# Sheet and loop mutations in a minibinder for 7,8-dihydroneopterin aldolase

An arginine projecting from a helix was the most distinctive residue of this site on bacterial 7,8-dihydroneopterin aldolase. The 80-residue minibinder laid its sheet against that helix, meeting both the arginine's charged tip and its aliphatic stem. All structures and binding outcomes here were predicted by a computer model, and none was measured.

Target sequence: MVGQIERDTDRIYIRDLLVQGIIGVNDDERDTAQDILVNVALEVDARRAGASDEIHDAVDYGAVARELVAYTRGARHLLVEKLATELARLCLGHRGVSRATVRVEKPQALSLARSAGVEITRTRDDFPTAGAEDDRACKPRGD

Starting binder: GKLKSLEVRVEPFEEPDVYVIDLEFDDGFALTFVIIKPKGEPFADNGRVAVVKEEKGIPTSKEITFKEFLELLKEYLKNA

Folding the sequences together gives this model.
């Protein structure tokens, strides 16, 4: 069975957000901030913004980046998997983001490695209630 | 600068435990507040709020109290 070919996906990258935050299950991690390295790739349809050159037609990756930094700094999750999941939820809350790939790394986790971490990919179907507010904000409908 | 946009987002369908407040100004200044609070609890003055401020592409971040967040929000909205 030949799978359906989707159009090539446009992506926005936010690379190497370095945030001091609380993450990890070890006792020494619960009270001491450590480096947390965040990388995301956002699948979008950039065709409208590319044609119109209008700011409101583009994903506001500045706002995404600020949200990712703020959440990572303020959250105090035990697992990198939980942090990555919540960061993906934040990305998918932005109108126009159809899929988010999030990588969370702890550069000091293993002395023999550059880092340890997780990379996940999520869509809105993974969060069935996510994103409702964004649709309203981008389309001033008379509903 | 003058306030250009204010957006607030919460997790849908369940009791919110994360609030995201994004402010953008017409001169490129931008702020994001993230409030993370215990489910089912009222907002407390000493609650934790993470804030990221971006001025001319230079981001800074810190934690403030919920009371400080309300005071800052009032200040920025006065100038809108």
């Amino acid at each position: 069975m030949v799978g359906q070919i989707e159009r090539d996906t446009d992506r926005i990258y936010i690379r190497d957000l370095l945030v001091q935050g609380i993450i990890g299950v070890n006792d020494d991690e619960r009270d001491t901030a450590q480096d947390i390295l965040v990388n995301v790739a956002l699948e979008v349809d950039a065709r409208r913004a590319g044609a119109s050159d209008e700011i409101h037609d583009a994903v506001d990756y500045g706002a995404v980046a600020r949200e990712l930094v703020a959440y990572t700094r303020g959250a105090r999750h035990l697992l990198v998997e939980k942090l990555a999941t919540e960061l993906a939820r934040l990305c998918l809350g932005h109108r126009g983001v159809s899929r988010a790939t999030v990588r969370v790394e702890k550069p000091q986790a293993l002395s023999l490695a550059r880092s340890a971490g997780v990379e996940i990919t999520r869509t809105r179907d993974d969060f069935p209630t996510a994103g409702a507010e964004d649709d309203r904000a981008c389309k001033p409908r008379g509903d | 600068g003058k306030l250009k946009s204010l957006e607030v987002r919460v997790e849908p369908f369940e009791e919110p435990d994360v609030y995201v407040i994004d402010l953008e100004f017409d001169d490129g200044f931008a702020l994001t507040f993230v409030i993370i609070k215990p489910k089912g609890e009222p907002f407390a003055d000493n609650g934790r709020v993470a804030v990221v401020k971006e001025e001319k592409g230079i981001p800074t971040s810190k934690e403030i109290t919920f009371k400080e967040f309300l005071e800052l929000l009032k200040e920025y909205l006065k100038n809108a």

That arginine was target Arg66. Every mutation was in the binder, and each mutant was made from and compared with the incumbent, the best design up to that point.

## Val52Ala

Val52, on strand 4, rested against target Arg66, Val69 and Ala70. Alanine was predicted to be advantageous and was carried forward. It kept all three contacts, although binder Glu54 lost its salt bridge to Arg66 and binder Ser61 traded hydrogen bonds for packing at target Arg73. The smaller side chain may have let the sheet settle more comfortably on the helix.

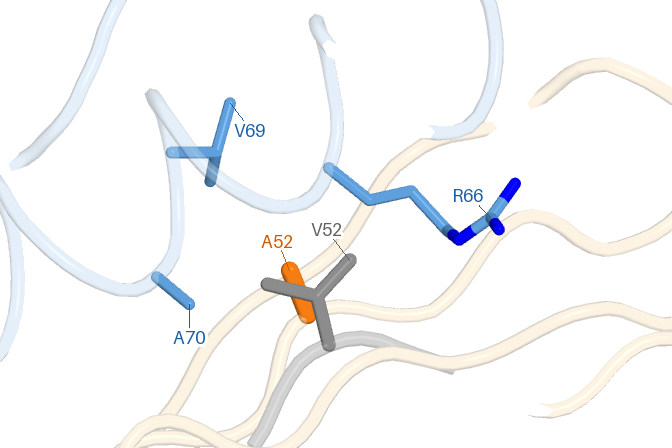
Val52Ala beside target Arg66, Val69 and Ala70, with the old side chain gray, the new one orange and target residues blue. Throughout, dashed lines are the polar contacts of just the one model drawn; only those that persist from model to model count as bonds in the text.

## Lys62Asp

Lys62, on strand 5, only grazed target Arg73. The charge reversal was predicted to be tolerated, and the incumbent stayed. Aspartate formed a salt bridge with Arg73 and the Glu54 bridge returned, but packing lost elsewhere may have offset both.

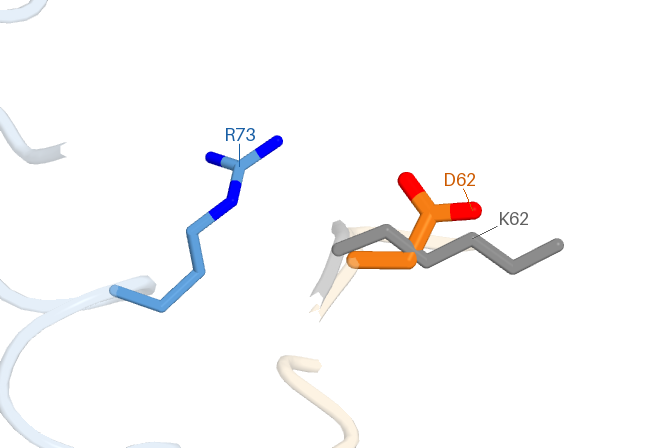
Lys62Asp beside target Arg73.

## Lys62Gln

The same lysine, at the fringe of Arg73, became glutamine. By the model, binding was about as likely as before, so lysine remained. Glutamine hardly reached Arg73 either, and regaining the Glu54 bridge brought no evident benefit.

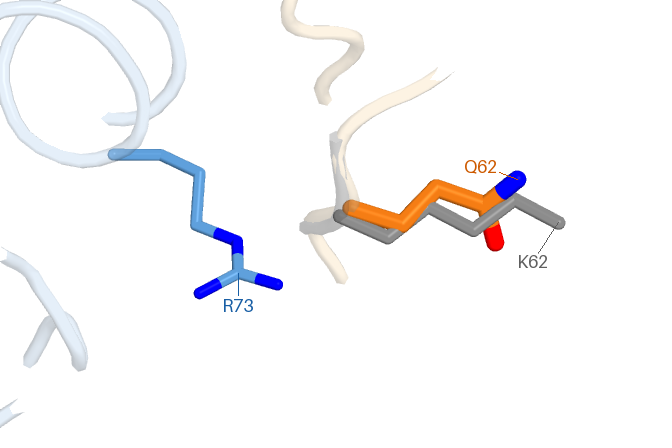
Lys62Gln beside target Arg73.

## Phe13Gln and Leu31Val

Loop residue Phe13 had no lasting target contact, while Leu31, on strand 3, brushed Arg66. This mutant was more likely to bind, by the model, and became the incumbent. Gln13 hydrogen-bonded to and packed against target Glu86, whereas Val31 stayed marginal. An amide donating to a carboxylate offered a plausible explanation, but neither mutation was tested alone.

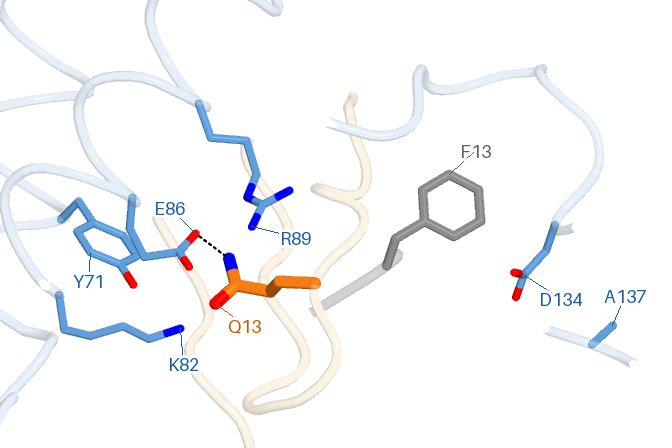
Phe13Gln with target residues including Lys82, Glu86 and Arg89.

## Asp22Asn and Lys62Glu

Asp22, on strand 2, lay against the like-charged target Glu67, and Lys62 still skirted Arg73. The predicted effect of the pair was neutral, and neither was kept. Asn22 hydrogen-bonded to Glu67, while Glu62 remained peripheral. Removing the acid may have eased repulsion at the price of attraction to nearby Arg66.

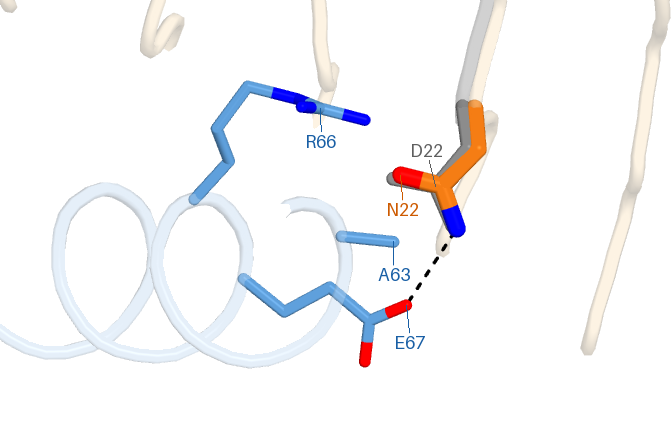
Asp22Asn with target Ala63, Arg66 and Glu67.

## Arg9Met and Arg48Lys

Arg9, on strand 1, formed a salt bridge with target Glu67. Arg48, on strand 4, hydrogen-bonded to the backbone of target Gly74 and leaned on target Arg76 despite their shared charge. Replacing both was predicted to be severely damaging, and the mutant was dropped. The model could not place it reliably, leaving no new contacts to interpret. Methionine lacks the charge and lysine the guanidinium's hydrogen-bonding geometry, so either could have contributed.

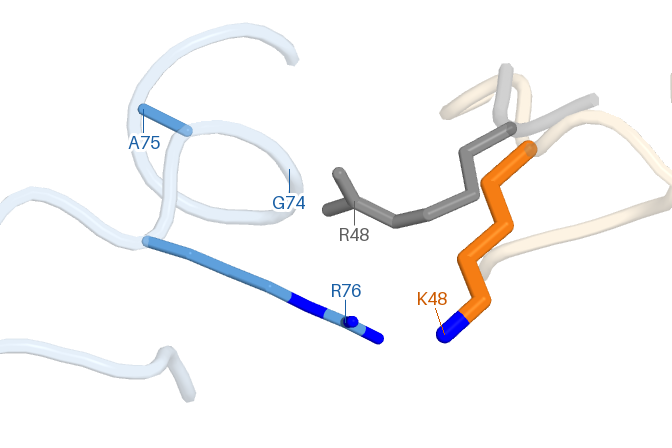
Arg48Lys, overlaid on the earlier design's pose, with target Gly74, Ala75 and Arg76.

## Arg9Ser and Leu23Ala

Here Arg9, the partner of Glu67, was shortened along with Leu23, a strand 2 residue that scarcely met Arg66. By the model, this mutant was far less likely to bind, and it was discarded. The binder shifted, leaving Ser9 at the edge of target Arg73 and Ala23 without a stable contact, while binder Glu24 lost its bridge to Arg66. Two large setbacks involving Arg9 suggested an anchoring role, though trimming Leu23 could also have loosened the binder's fold.

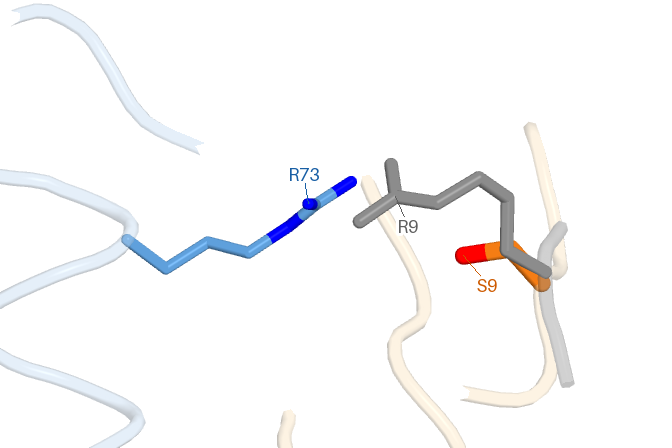
Arg9Ser with target Arg73, the old binder overlaid on the new pose.

## Thr32Ile

Thr32, on strand 3, hydrogen-bonded to Arg66 and packed against it and Glu67. Isoleucine was predicted to be highly damaging, so threonine stayed. Ile32 still touched both target residues, but the hydrogen bond vanished, as did the packing of binder Asp22 on Glu67. The hydroxyl probably satisfied a partly buried arginine, which a bulkier hydrocarbon could not do.

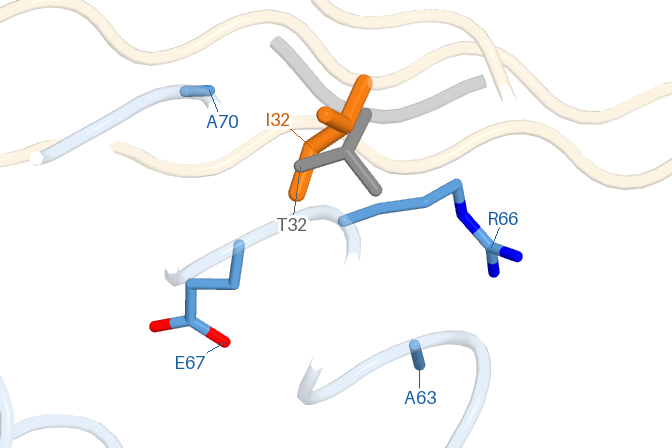
Thr32Ile among target Ala63, Arg66, Glu67 and Ala70.

## Glu11Ile and Val31Ile

Glu11, on strand 1, lay against target Leu90, and Val31 made glancing contact with Arg66. The two isoleucines were predicted to be tolerated but were not adopted. Ile11 reached target Arg89 as well as Leu90, Ile31 stayed marginal, and binder Asp22 gained a bridge to Arg66. Why the added contacts brought no gain was unclear.

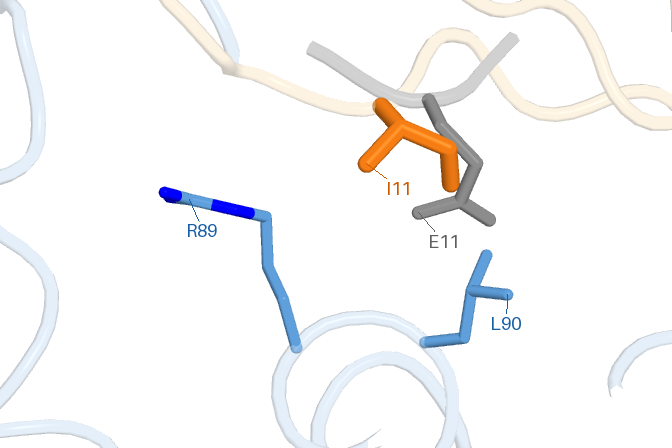
Glu11Ile beside target Arg89 and Leu90.

## Gln13Arg and Val34Leu

Gln13 held its hydrogen bond to Glu86, and Val34, on strand 3, sat on target Ala70 and Tyr71. Binding became less likely, by the model, and the incumbent stood. Arg13 formed a salt bridge with Glu86 but also approached the positive Arg89. Leu34 kept valine's partners, while binder Val18 lost Tyr71. Repulsion, crowding or both may have been responsible.

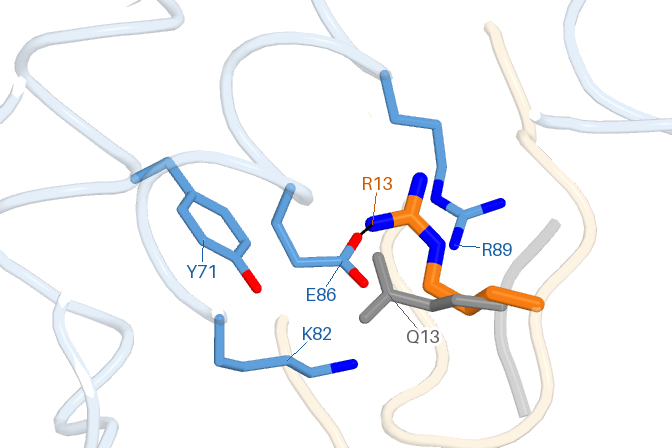
Gln13Arg with target Tyr71, Lys82, Glu86 and Arg89.

## Lys62Glu

Lys62, barely within reach of Arg73, was now changed to glutamate alone. The prediction hardly moved, and the mutation was set aside. Glutamate engaged Arg73 no more than lysine had, again suggesting that charge mattered little here.

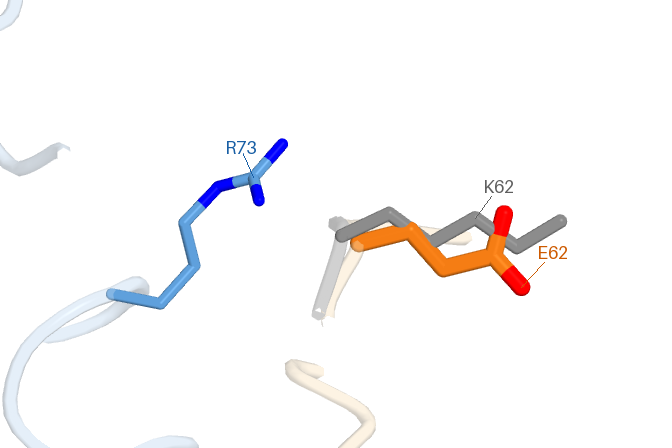
Lys62Glu beside target Arg73.

## Gln13Lys and Ala50Leu

Gln13 was paired with Glu86, while Ala50, on strand 4, nestled against target Ala70 and Arg73. The combination was predicted to be damaging and was rejected. Lys13 found no steady partner. Leu50 additionally reached Gly74, but binder Asp22, Ala30 and Ala52 each lost packing on the helix. Leucine may have propped the sheet away, though the missing Glu86 hydrogen bond was another possible cause.

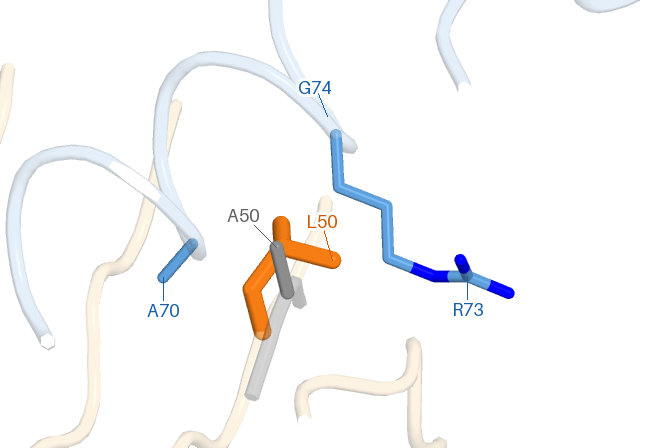
Ala50Leu against target Ala70, Arg73 and Gly74.

## Asp22His

Asp22, still beside Glu67, was replaced by histidine. The model made this mutant less likely to bind, and aspartate was retained. His22 hydrogen-bonded to Glu67 and packed on it and target Ala63, but Arg66 lost its bridge from binder Glu24 and its packing from binder Ala30. Since the mutant carrying asparagine had been tolerated, the ring's bulk seemed a likelier cause than the lost charge.

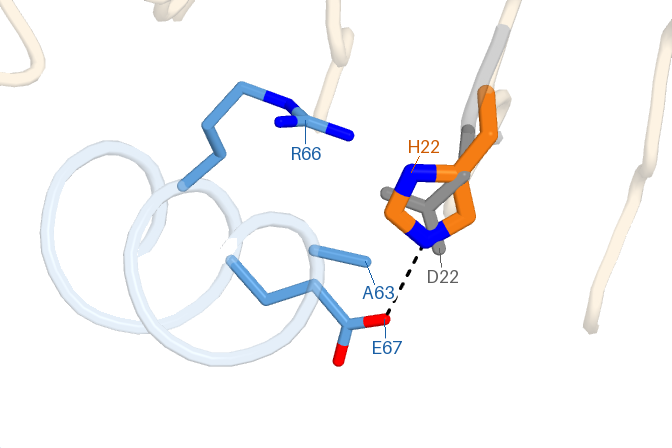
Asp22His with target Ala63, Arg66 and Glu67.

## Pro59Ile

Pro59, on strand 5, had no consistent contact with the target. Isoleucine was predicted to be advantageous, giving a new incumbent. It packed against target Ala65, Arg66 and Val69. A branched hydrophobic residue probably suited this nonpolar patch, and isoleucine also generally fits a strand better than proline.

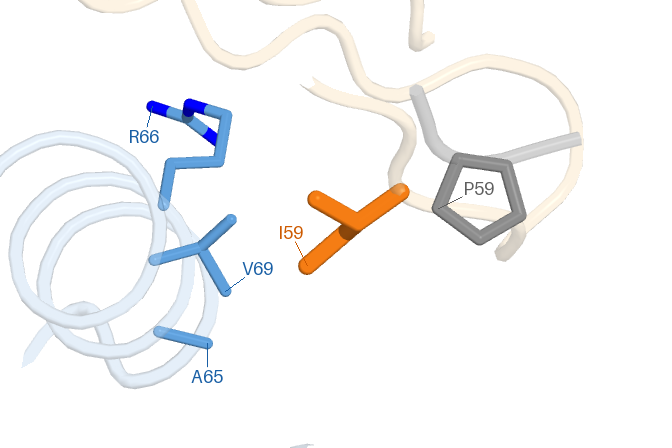
Pro59Ile beside target Ala65, Arg66 and Val69.

## Ala50Thr and Glu54Phe

On strand 4, Ala50 now touched target Ala70, and Glu54 both packed on and bridged to Arg66. These mutations were predicted to be tolerated, leaving the incumbent in place. Thr50 added contact with Arg73, Phe54 only skimmed Arg66, and binder Ala52 lost Val69 and Ala70. The Glu54 bridge therefore looked dispensable, unless threonine had compensated for it.

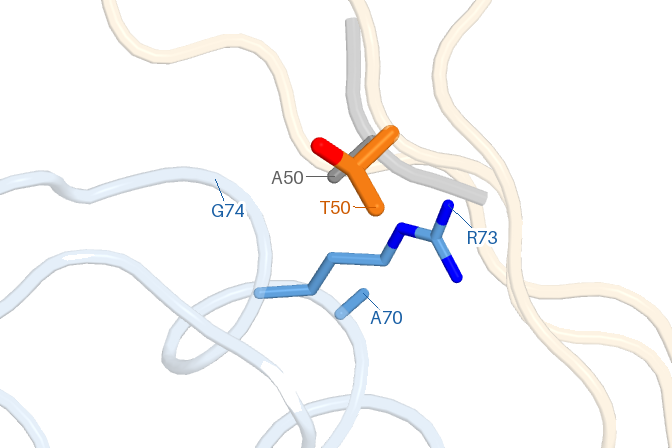
Ala50Thr with target Ala70, Arg73 and Gly74.

## Pro12Ala and Lys62Glu

The backbone of loop residue Pro12 hydrogen-bonded to target Arg89, and Lys62 remained at the margin of Arg73. By the model, the double mutant was more likely to bind, and both mutations were kept. Neither new residue engaged the target firmly. Binder Gln13 released Glu86, while the backbone of binder Glu15 hydrogen-bonded to target Lys82, binder Pro16 met target His77, and Arg9 bonded to the Leu90 backbone. Lys62Glu alone had been neutral on an earlier incumbent, so a loop rearrangement allowed by removing proline was the likelier explanation.

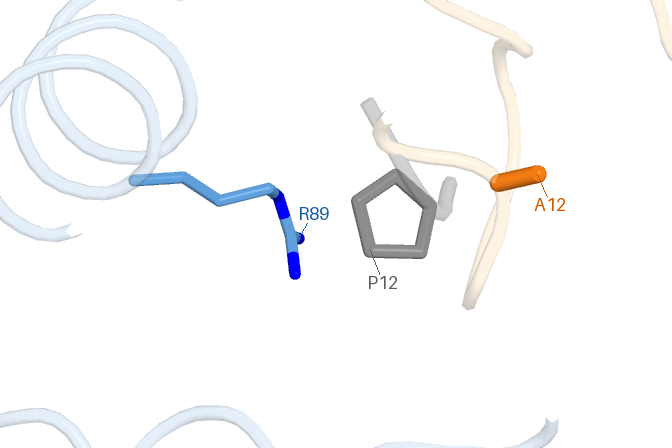
Pro12Ala near target Arg89.

## The resulting design

That last mutant was the best overall and, by the model, far more likely to bind than the start. It carried Pro12Ala, Phe13Gln, Leu31Val, Val52Ala, Pro59Ile and Lys62Glu.

Final binder: GKLKSLEVRVEAQEEPDVYVIDLEFDDGFAVTFVIIKPKGEPFADNGRVAVAKEEKGIITSEEITFKEFLELLKEYLKNA

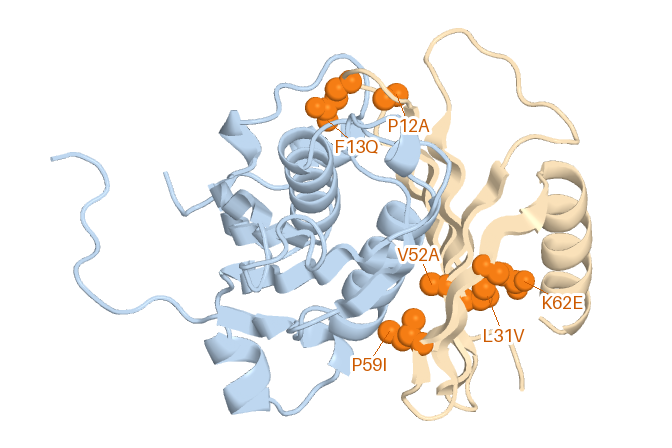
The whole final complex, with the target pale blue, the binder pale orange and side chains that differ from the start as orange spheres.

## What this target wanted from a binder

The predictions favored polar partners for target Arg66 and Glu67. The clearest case was binder Thr32, with its hydrogen bond to Arg66. Binder Arg9, which bridged to Glu67 and hydrogen-bonded to target Leu90 and His94, also appeared important, though it was never mutated alone. Acids at binder positions 22, 24 and 54 surrounded Arg66, but mutants lacking the one at 22 or 54 were tolerated.

Along the helix, the model favored compact side chains: alanine at binder position 52, alanine or threonine at 50, and probably valine at 34. Hydrophobic bulk helped at 59, where isoleucine reached target Val69. In the loop, alanine at 12 and glutamine at 13 belonged to favored mutants, while position 62 seemed largely indifferent.

The predictions argued against isoleucine at 32 and histidine at 22. With less certainty, because the mutations came in pairs, they also disfavored removing Arg9, Arg48 or Leu23, placing a positive charge at 13, and putting leucine at 34 or 50.